Minibinder design against dihydrofolate reductase

The target is a dihydrofolate reductase from Enterobacterales, an enzyme that reduces dihydrofolate to tetrahydrofolate. The site is a patch of loops and helices where lysines and arginines surround nonpolar side chains.

Target sequence: MLNNPLMVRERVMNITLIAAMERSNGIGMAGKLPWRLKGDLAHFKAYTLGKLIVMGTNTLKPFKKPLPGRRTVLLTRSNELMSKFGNTVEYASSVEQVLALAQGEDELVIAGGAQVYETFMPYATRLIITYVHADVRSDSFFPTISSQWELLDNQAFSKDEDNEYAFNICRYELAK

Starting minibinder, 71 residues: QRDKFIEELLKYMKLYLDDEAAEDFMQEWEDSEGSEEFLESYLYFFEFILIFYFGDDDGDDLFDFLFSLLQ

A model of the two together, with the target as the first chain:
């Protein structure tokens, strides 16, 4: 049996990128989300709970603890972060190391930031994308989603007192 | 009420965020020259902590408590 993720994709593991972006693919500004969307945060919480997630250095660095209820892999080589988080997370410095840690999992969820999305896009089998109906200044971006991705589901949400903008949550699978 | 809001917010920031985040908040607060809009917008930014690190009811209760201190 080949250990190539593409050779086992139909039987074993999905690699999902979950992200929210505004109309120009912006995902953040100065280390913060440039919008208030309680509905999208709830979606992210519900989708990732109980799953194996991958986060980059800048995404987890401000926090003292990993997100509870998830198995977290921190993509880093930083000794400072390894000392800070200790054994509360797992560590990897490459896609190959992440995949080795993910042996036996049904799904690997890539939770950001921008560099981690770019690193994992070639391996992704699903995208869960929140399209925020906004044009806001951003300094970090989600990779271009090519025509190889097939839109399978699209749920629309109105702005309200908890959600500054309307948004759509879209699910894609890699077309073959 | 604003002084208590800042005291409570800093308590939770120190539990969940690094010391640099708390220092940045206090510097931005001072730079805002007492802006209520800044505090409210920061509570909305902080809502991430409430949603992920608290149970749904506890997070909503804490948000409501903090928001009430801004009224």
């Amino acid at each position: 049996m080949l250990n190539n993720p593409l050779m086992v994709r139909e039987r074993v593991m999905n690699i999902t990128l979950i992200a929210a972006m505004e109309r120009s693919n912006g995902i953040g500004m100065a280390g913060k989300l440039p919008w208030r969307l309680k509905g999208d945060l709830a979606h992210f919480k519900a989708y990732t709970l109980g799953k194996l997630i991958v986060m980059g250095t800048n995404t987890l660095k401000p926090f003292k603890k990993p997100l509870p209820g998830r198995r977290t892999v921190l993509l880093t080589r930083s000794n400072e972060l390894m000392s800070k988080f200790g054994n509360t997370v797992e560590y990897a410095s490459s896609v190959e190391q992440v995949l080795a840690l993910a042996q036996g999992e049904d799904e690997l969820v890539i939770a950001g930031g921008a560099q981690v999305y770019e690193t994992f896009m070639p391996y992704a089998t699903r995208l869960i994308i929140t399209y925020v109906h906004a044009d806001v200044r951003s300094d970090s971006f989600f990779p271009t989603i090519s025509s190889q991705w097939e839109l399978l589901d699209n749920q629309a949400f109105s702005k309200d007192e908890d959600n500054e903008y309307a948004f759509n949550i879209c699910r894609y699978e890699l077309a073959k | 009420q604003r002084d208590k809001f800042i005291e409570e917010l800093l308590k939770y920031m120190k539990l969940y965020l690094d010391d640099e985040a708390a220092e940045d908040f206090m510097q931005e607060w001072e730079d805002s020259e007492g802006s209520e809009e800044f505090l409210e917008s920061y509570l909305y930014f902080f809502e991430f902590i409430l949603i992920f690190y608290f149970g749904d009811d506890d997070g909503d209760d804490l948000f409501d408590f903090l928001f009430s201190l801004l009224q």

All structures and binding outcomes here are computational predictions, and none comes from an experiment. Each design adds mutations to the template, meaning the best binder so far, and is compared with it.

At the start, the binder's third helix lays Phe48, Ile51, Phe52 and Tyr53 across a target surface that includes Leu41, Phe44, Phe63 and Leu67. Binder residues 14 to 18 form backbone hydrogen bonds with target Pro62 and Lys64, and acidic binder residues pair with target Lys32, Arg36, Lys38 and Lys45.

Following L17F, Y44W and I51Q, the target is predicted to be bound far more weakly than by the template. Binder Leu17, in a loop, rests on target Phe63, while Tyr44 and Ile51 of the third helix meet target Arg36 and Leu41. The mutations enlarge the first two and make the third polar. The variant cannot be placed reliably, so the cause is unresolved.

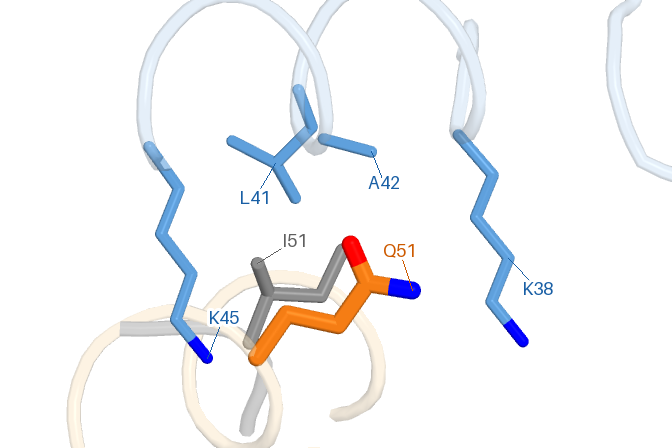
I51Q near target Lys38, Leu41, Ala42 and Lys45, with the old side chain gray, the new one orange and target residues blue. In every panel, a dashed line is a polar contact in that particular model; the text follows the consensus of the predictions, so the two can differ.

The variant with D18E, I51K and Y53K is expected to associate much less readily than the template. In the template, binder Asp18 holds target Pro62, Ile51 covers target Leu41, and Tyr53 lies along target Phe63, Pro66, Leu67 and Pro68. No dependable complex emerges for the variant. Lysines plausibly suit neither these nonpolar partners nor their positively charged surroundings.

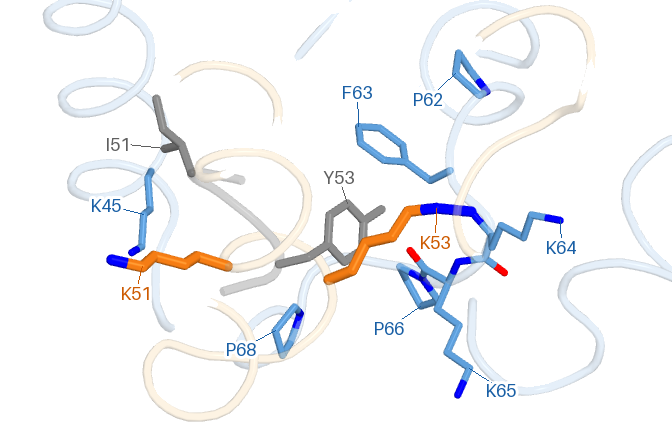
Y53K and I51K near target Lys45, Phe63, Lys65, Pro66 and Pro68.

Modeled together, F45Q and F63D appear to impair binding. Binder Phe45, in the third helix, leans on target Lys32, which the glutamine hardly reaches. In the fourth helix, the new Asp63 replaces a glancing contact with target Arg36 by a salt bridge to target Lys38. Binder Glu28 and Tyr44 lose their contacts with target Lys32 and Arg36, and the new pairing apparently does not compensate.

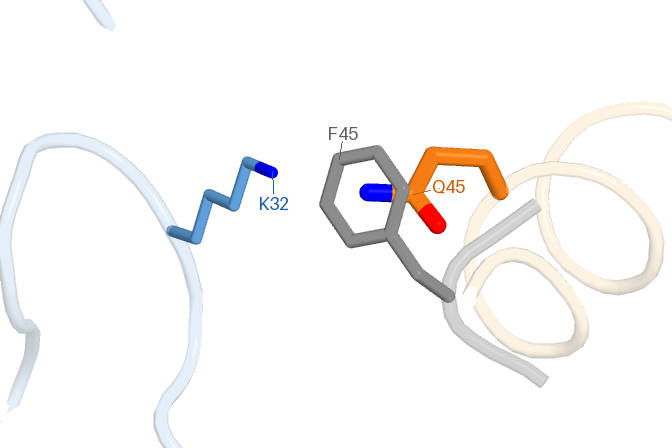
F45Q beside target Lys32.

Introduced into the binder, F54T and G55D improve the predicted affinity, and this design becomes the template. Both sit in the loop after the third helix. Position 54 only grazes target Lys45 before and after, and position 55 has no lasting partner. Farther away, binder Leu17 and Ala21 gain contact with target Pro62. Local contacts do not explain the gain, though shedding an exposed ring and adding negative charge near a basic site may help.

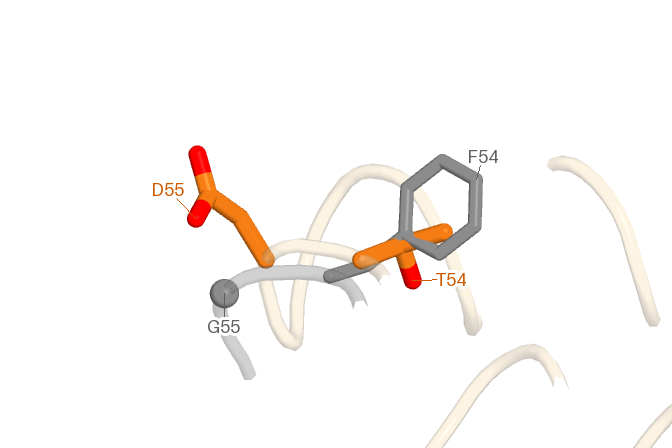
F54T and G55D, with no target residue close enough to be drawn.

With L17Y and E47Q, the design is predicted to be a much looser binder than the template. Binder Tyr17 keeps the leucine's contacts with target Pro62 and Phe63, although binder Ala21 loses Pro62. In the third helix, Gln47 still touches target Lys38 but lacks the charge for the salt bridge that Glu47 makes with target Arg36. That loss is a likely contributor, but the mutations are not tested apart.

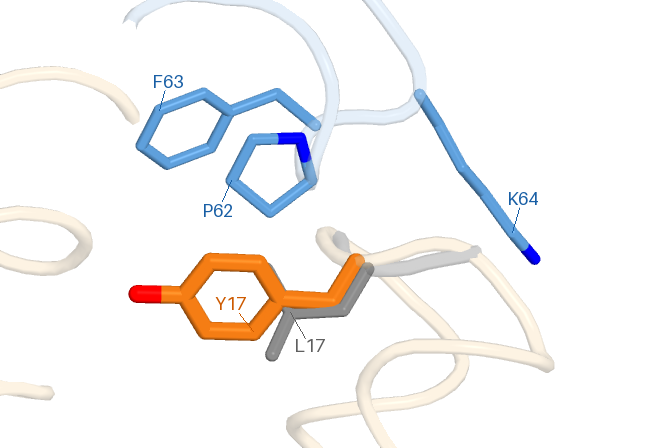
L17Y beside target Pro62, Phe63 and Lys64.

The binder carrying I51Y and F52D underperforms the template in predicted binding. Binder Tyr51 extends beyond target Leu41 to lie against Lys38, Ala42 and Lys45. Binder Asp52 forms a salt bridge with target Arg70 but gives up the phenylalanine's contact with target Phe44. Holding a charge beside target Leu67 may cost more than the bridge returns, or the tyrosine may be too bulky.

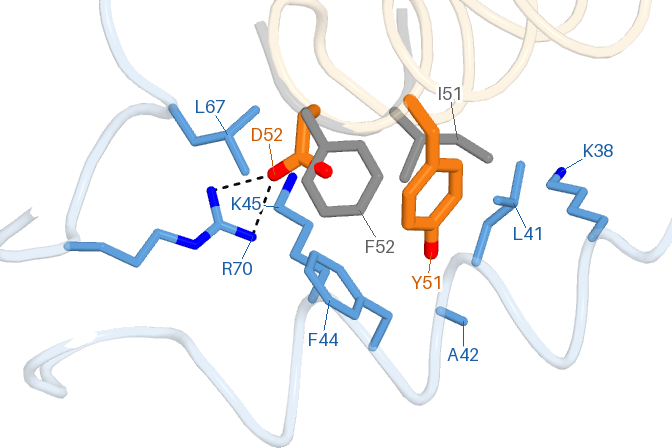
F52D and I51Y among target Lys38, Leu41, Phe44, Lys45, Leu67 and Arg70.

After F52L, the target is expected to be bound about as well as by the template. Binder Leu52 retains target Phe44 and Leu67 but no longer lies against Lys45 or Arg70, while binder Thr54 gains a backbone hydrogen bond to target Lys45. The aromatic ring seems dispensable. Phe52 stays in the template.

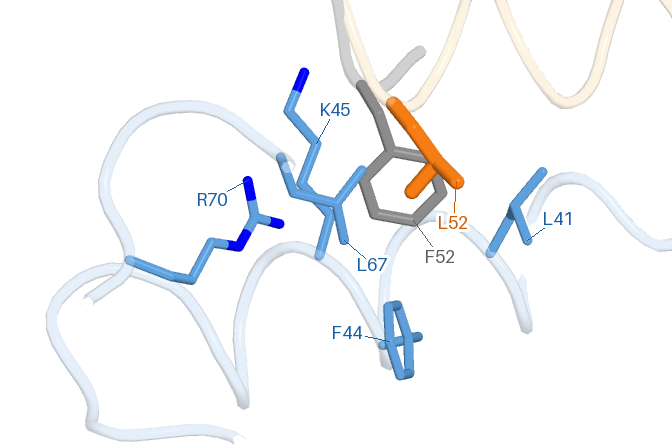
F52L among target Leu41, Phe44, Lys45, Leu67 and Arg70.

The Y16A and Y53R variant is predicted to associate far less readily than the template. At the end of the first helix, binder Ala16 loses the backbone hydrogen bond that Tyr16 makes with target Lys64. Binder Arg53 hydrogen bonds to the backbone of target Lys65 and Pro66 but abandons the tyrosine's nonpolar contacts. Binder Leu17 also leaves target Pro62 and Phe63, suggesting that this whole edge of the interface is unsettled.

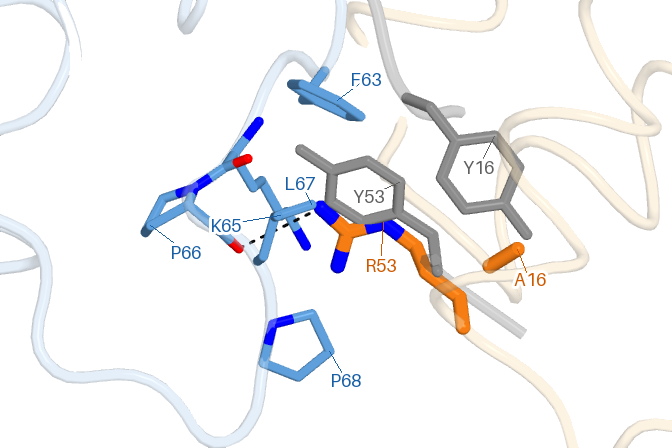
Y53R and Y16A near target Phe63, Lys65, Pro66, Leu67 and Pro68.

When F48I is modeled, it appears to weaken binding. Binder Phe48, in the third helix, spans target Leu41 and Phe63, whereas isoleucine reaches only Leu41. Since the mutation is made alone, this position clearly matters to the prediction, probably because a broad ring fills space that a shorter, branched side chain cannot.

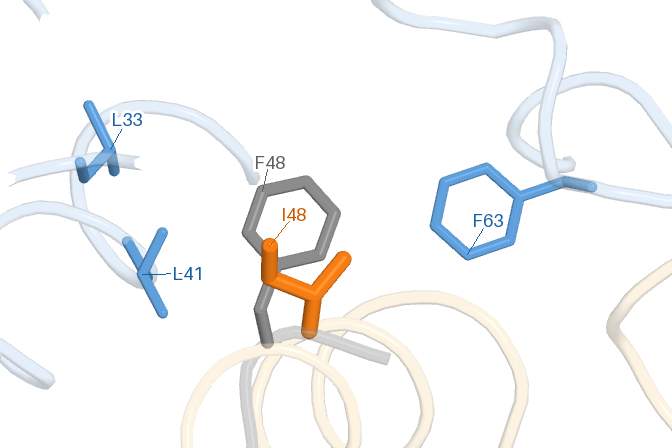
F48I with target Leu33, Leu41 and Phe63.

Placed in the binder, L15T, E47D and Y53S severely compromise the predicted affinity. Binder Leu15, in the first helix, only brushes target Lys64, but Glu47 pairs with target Arg36 and Tyr53 covers the target loop around Leu67. The variant has no trustworthy binding arrangement to inspect. A shorter acid might miss the arginine, and serine offers little nonpolar surface.

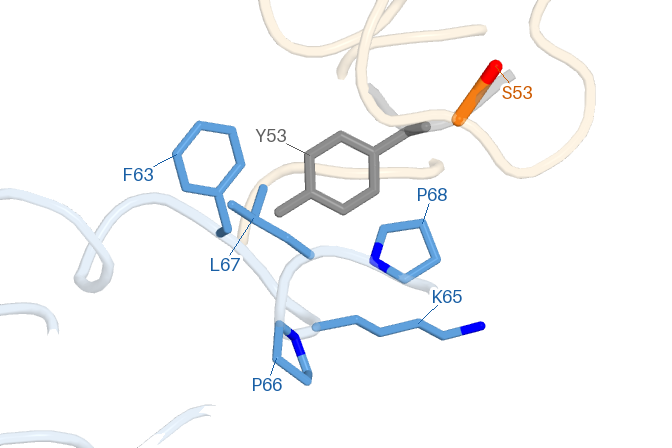
Y53S near target Phe63, Lys65, Pro66, Leu67 and Pro68.

With F52Q, the design is predicted to be a tighter binder than the template, and it takes over that role. Binder Gln52 keeps the phenylalanine's contacts with target Phe44, Lys45 and Leu67, and adds hydrogen bonds to target Arg70 and the backbone of Leu41. Binder Phe48 also gains target Phe44 and Leu67, although binder Asp56 loses its salt bridge to target Lys45. Glutamine seems to suit a partly polar pocket, with enough length to fill it and an uncharged amide that both donates and accepts hydrogen bonds.

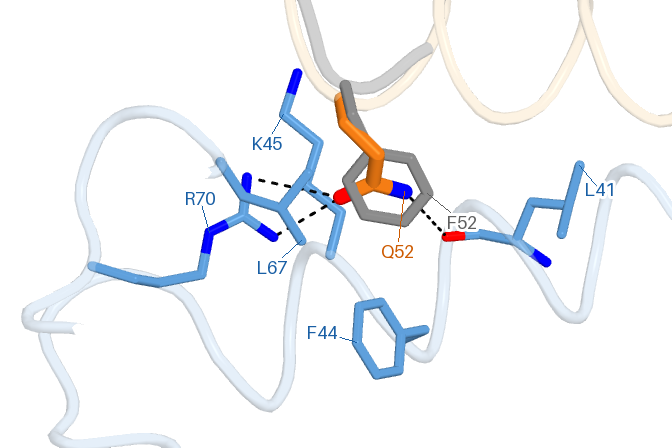
F52Q among target Leu41, Phe44, Lys45, Leu67 and Arg70.

Carrying Y44E, F48L and T54Q, the binder falls far short of the template in predicted binding. Binder Glu44 touches target Arg36 as the tyrosine does, without forming a salt bridge, and Gln54 preserves the backbone hydrogen bond to target Lys45. Binder Leu48 keeps target Leu41 but loses Phe44 and Leu67. This echoes F48I, although contacts with target Lys32 also disappear and the blame may be shared.

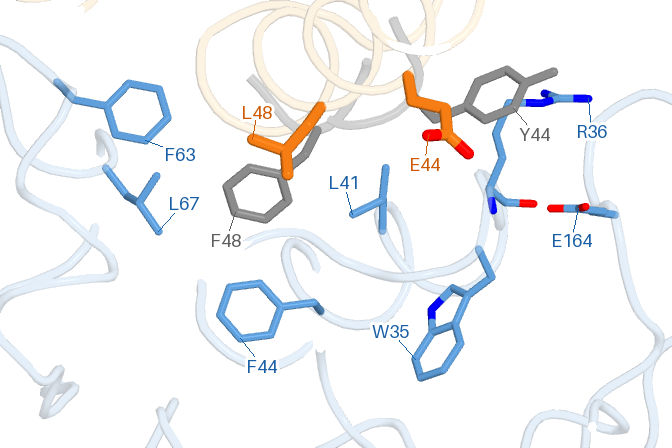
F48L and Y44E near target Trp35, Arg36, Leu41, Phe44, Phe63 and Leu67.

Following E28L, the target should be bound about as well as by the template, according to the prediction. Binder Glu28, in the second helix, forms a salt bridge with target Lys32, while leucine finds no steady partner. The pair may be worth little because it lies at the rim, where water competes for charges. The template keeps Glu28.

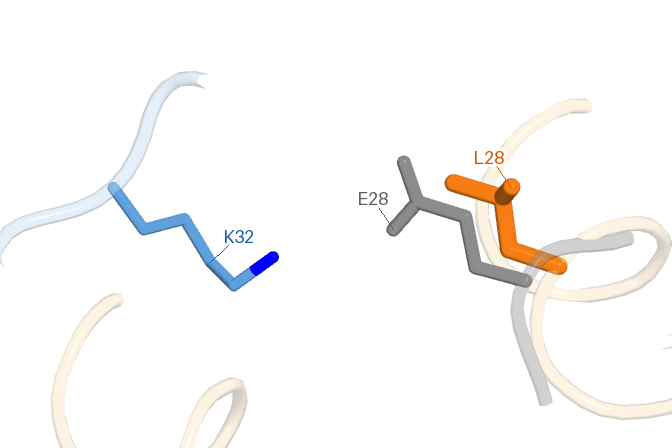
E28L beside target Lys32.

The variant bearing L17W and I51V is expected to associate less readily than the template. Binder Val51 preserves the isoleucine's contacts with target Leu41 and Lys45. Binder Trp17 keeps target Phe63 but loses Pro62, against which binder Asp18 also stops resting. The contacts point toward the tryptophan being too large for this loop, without proving it.

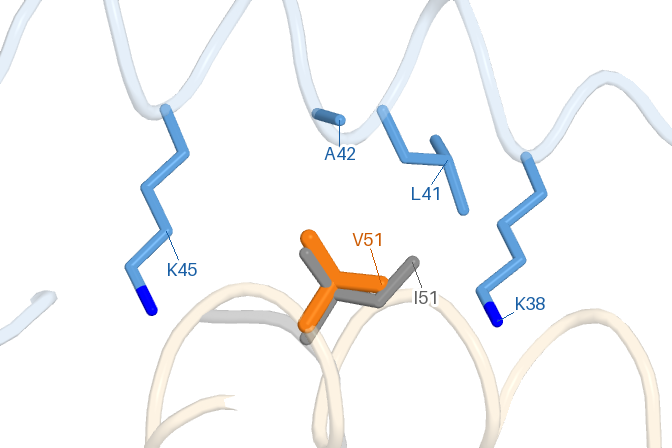
I51V near target Lys38, Leu41, Ala42 and Lys45.

Modeled as a set, E28Y, E47Y and T54R appear to impair binding greatly. Binder Tyr28 loses the salt bridge to target Lys32. Tyr47 lies against target Arg36 without the glutamate's charge pairing, and lets go of target Lys38 and Leu41. Binder Arg54 loses the backbone hydrogen bond to target Lys45 and brings like charge near it. Because E28L is tolerated, positions 47 and 54 are the likelier causes.

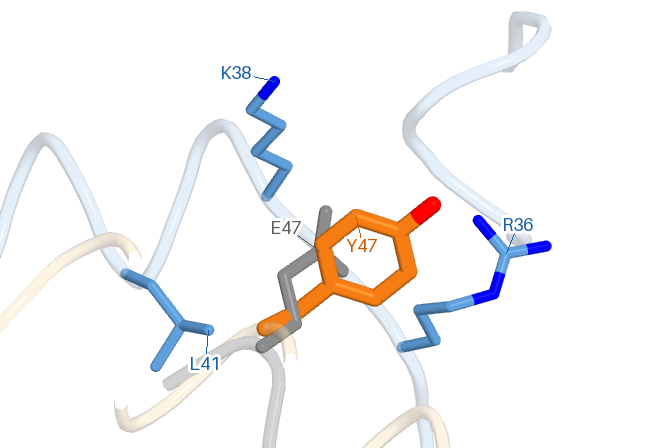
E47Y near target Arg36, Lys38 and Leu41.

Introduced together, D18T, I51V and Y53M give an improved predicted affinity, and the design becomes the template. Binder Thr18 keeps the backbone hydrogen bond with target Pro62, gives up a salt bridge to target Lys84, and now rests on target Lys64. Val51 still covers target Leu41. Met53 drops the tyrosine's hydrogen bond to the backbone of target Lys65 and nestles against target Phe63, Leu67 and Pro68. A flexible nonpolar chain may fit this loop well, but no single mutation can be credited.

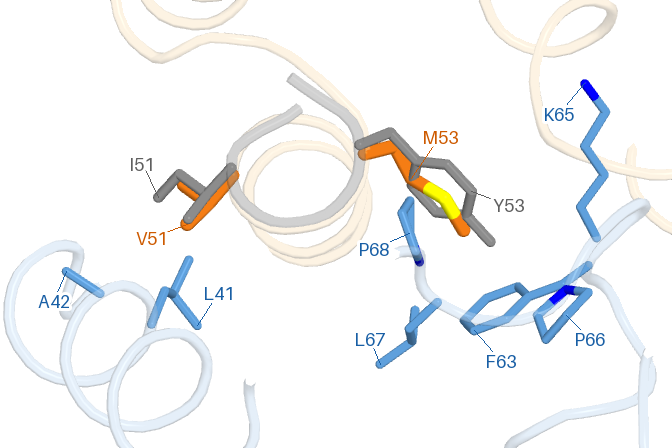
Y53M and I51V near target Leu41, Phe63, Pro66, Leu67 and Pro68.

With Q52L, the result is predicted to be a far looser binder than the template. Binder Leu52 still touches target Phe44, Lys45 and Leu67, but the hydrogen bonds to target Arg70 and the backbone of Leu41 are gone. Leucine roughly matches phenylalanine in an earlier template, and both trail glutamine, which suggests that these bonds supply its advantage.

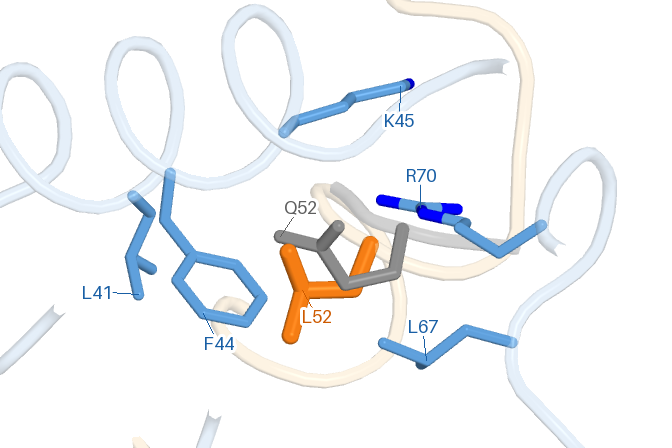
Q52L among target Leu41, Phe44, Lys45, Leu67 and Arg70.

The best design overall carries D18T, I51V, F52Q, Y53M, F54T and G55D. It is predicted to bind far better than the starting minibinder, with a confidently modeled interface.

Final sequence: QRDKFIEELLKYMKLYLTDEAAEDFMQEWEDSEGSEEFLESYLYFFEFILVQMTDDDDGDDLFDFLFSLLQ

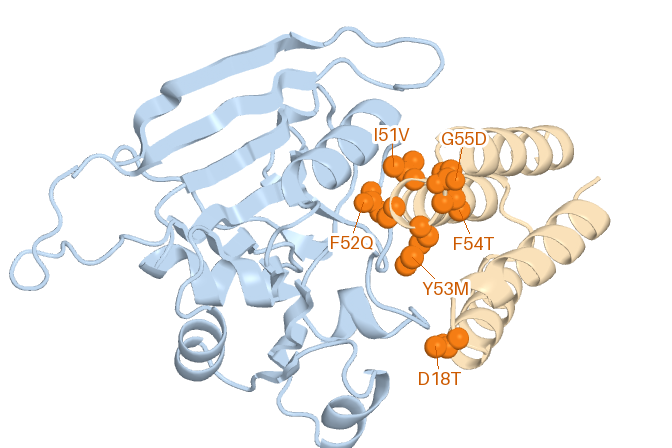
The final complex, with the target pale blue, the binder pale orange and side chains that differ from the start as orange spheres.

The predictions favor a binder whose third helix combines nonpolar cover with well-placed polar groups. The firmest evidence, from single mutations, supports phenylalanine at binder position 48, against target Leu41, Phe44 and Phe63, and glutamine at 52, hydrogen bonded to target Arg70 and the backbone of Leu41. Combined mutations suggest glutamate at 47 to pair with target Arg36, a compact nonpolar residue at 51, and methionine or tyrosine at 53 for the target loop around Leu67. They also support keeping leucine at 17 and the nearby backbone bonds to target Pro62 and Lys64, with threonine and aspartate at 54 and 55. The salt bridge from binder position 28 appears optional.

The predictions disfavor smaller aliphatic side chains at binder position 48 and a purely nonpolar one at 52. With less certainty, they argue against replacing Glu47, putting large rings at 17, shrinking 53 to serine, or placing positive charge at 51, 53 or 54 against this already basic site.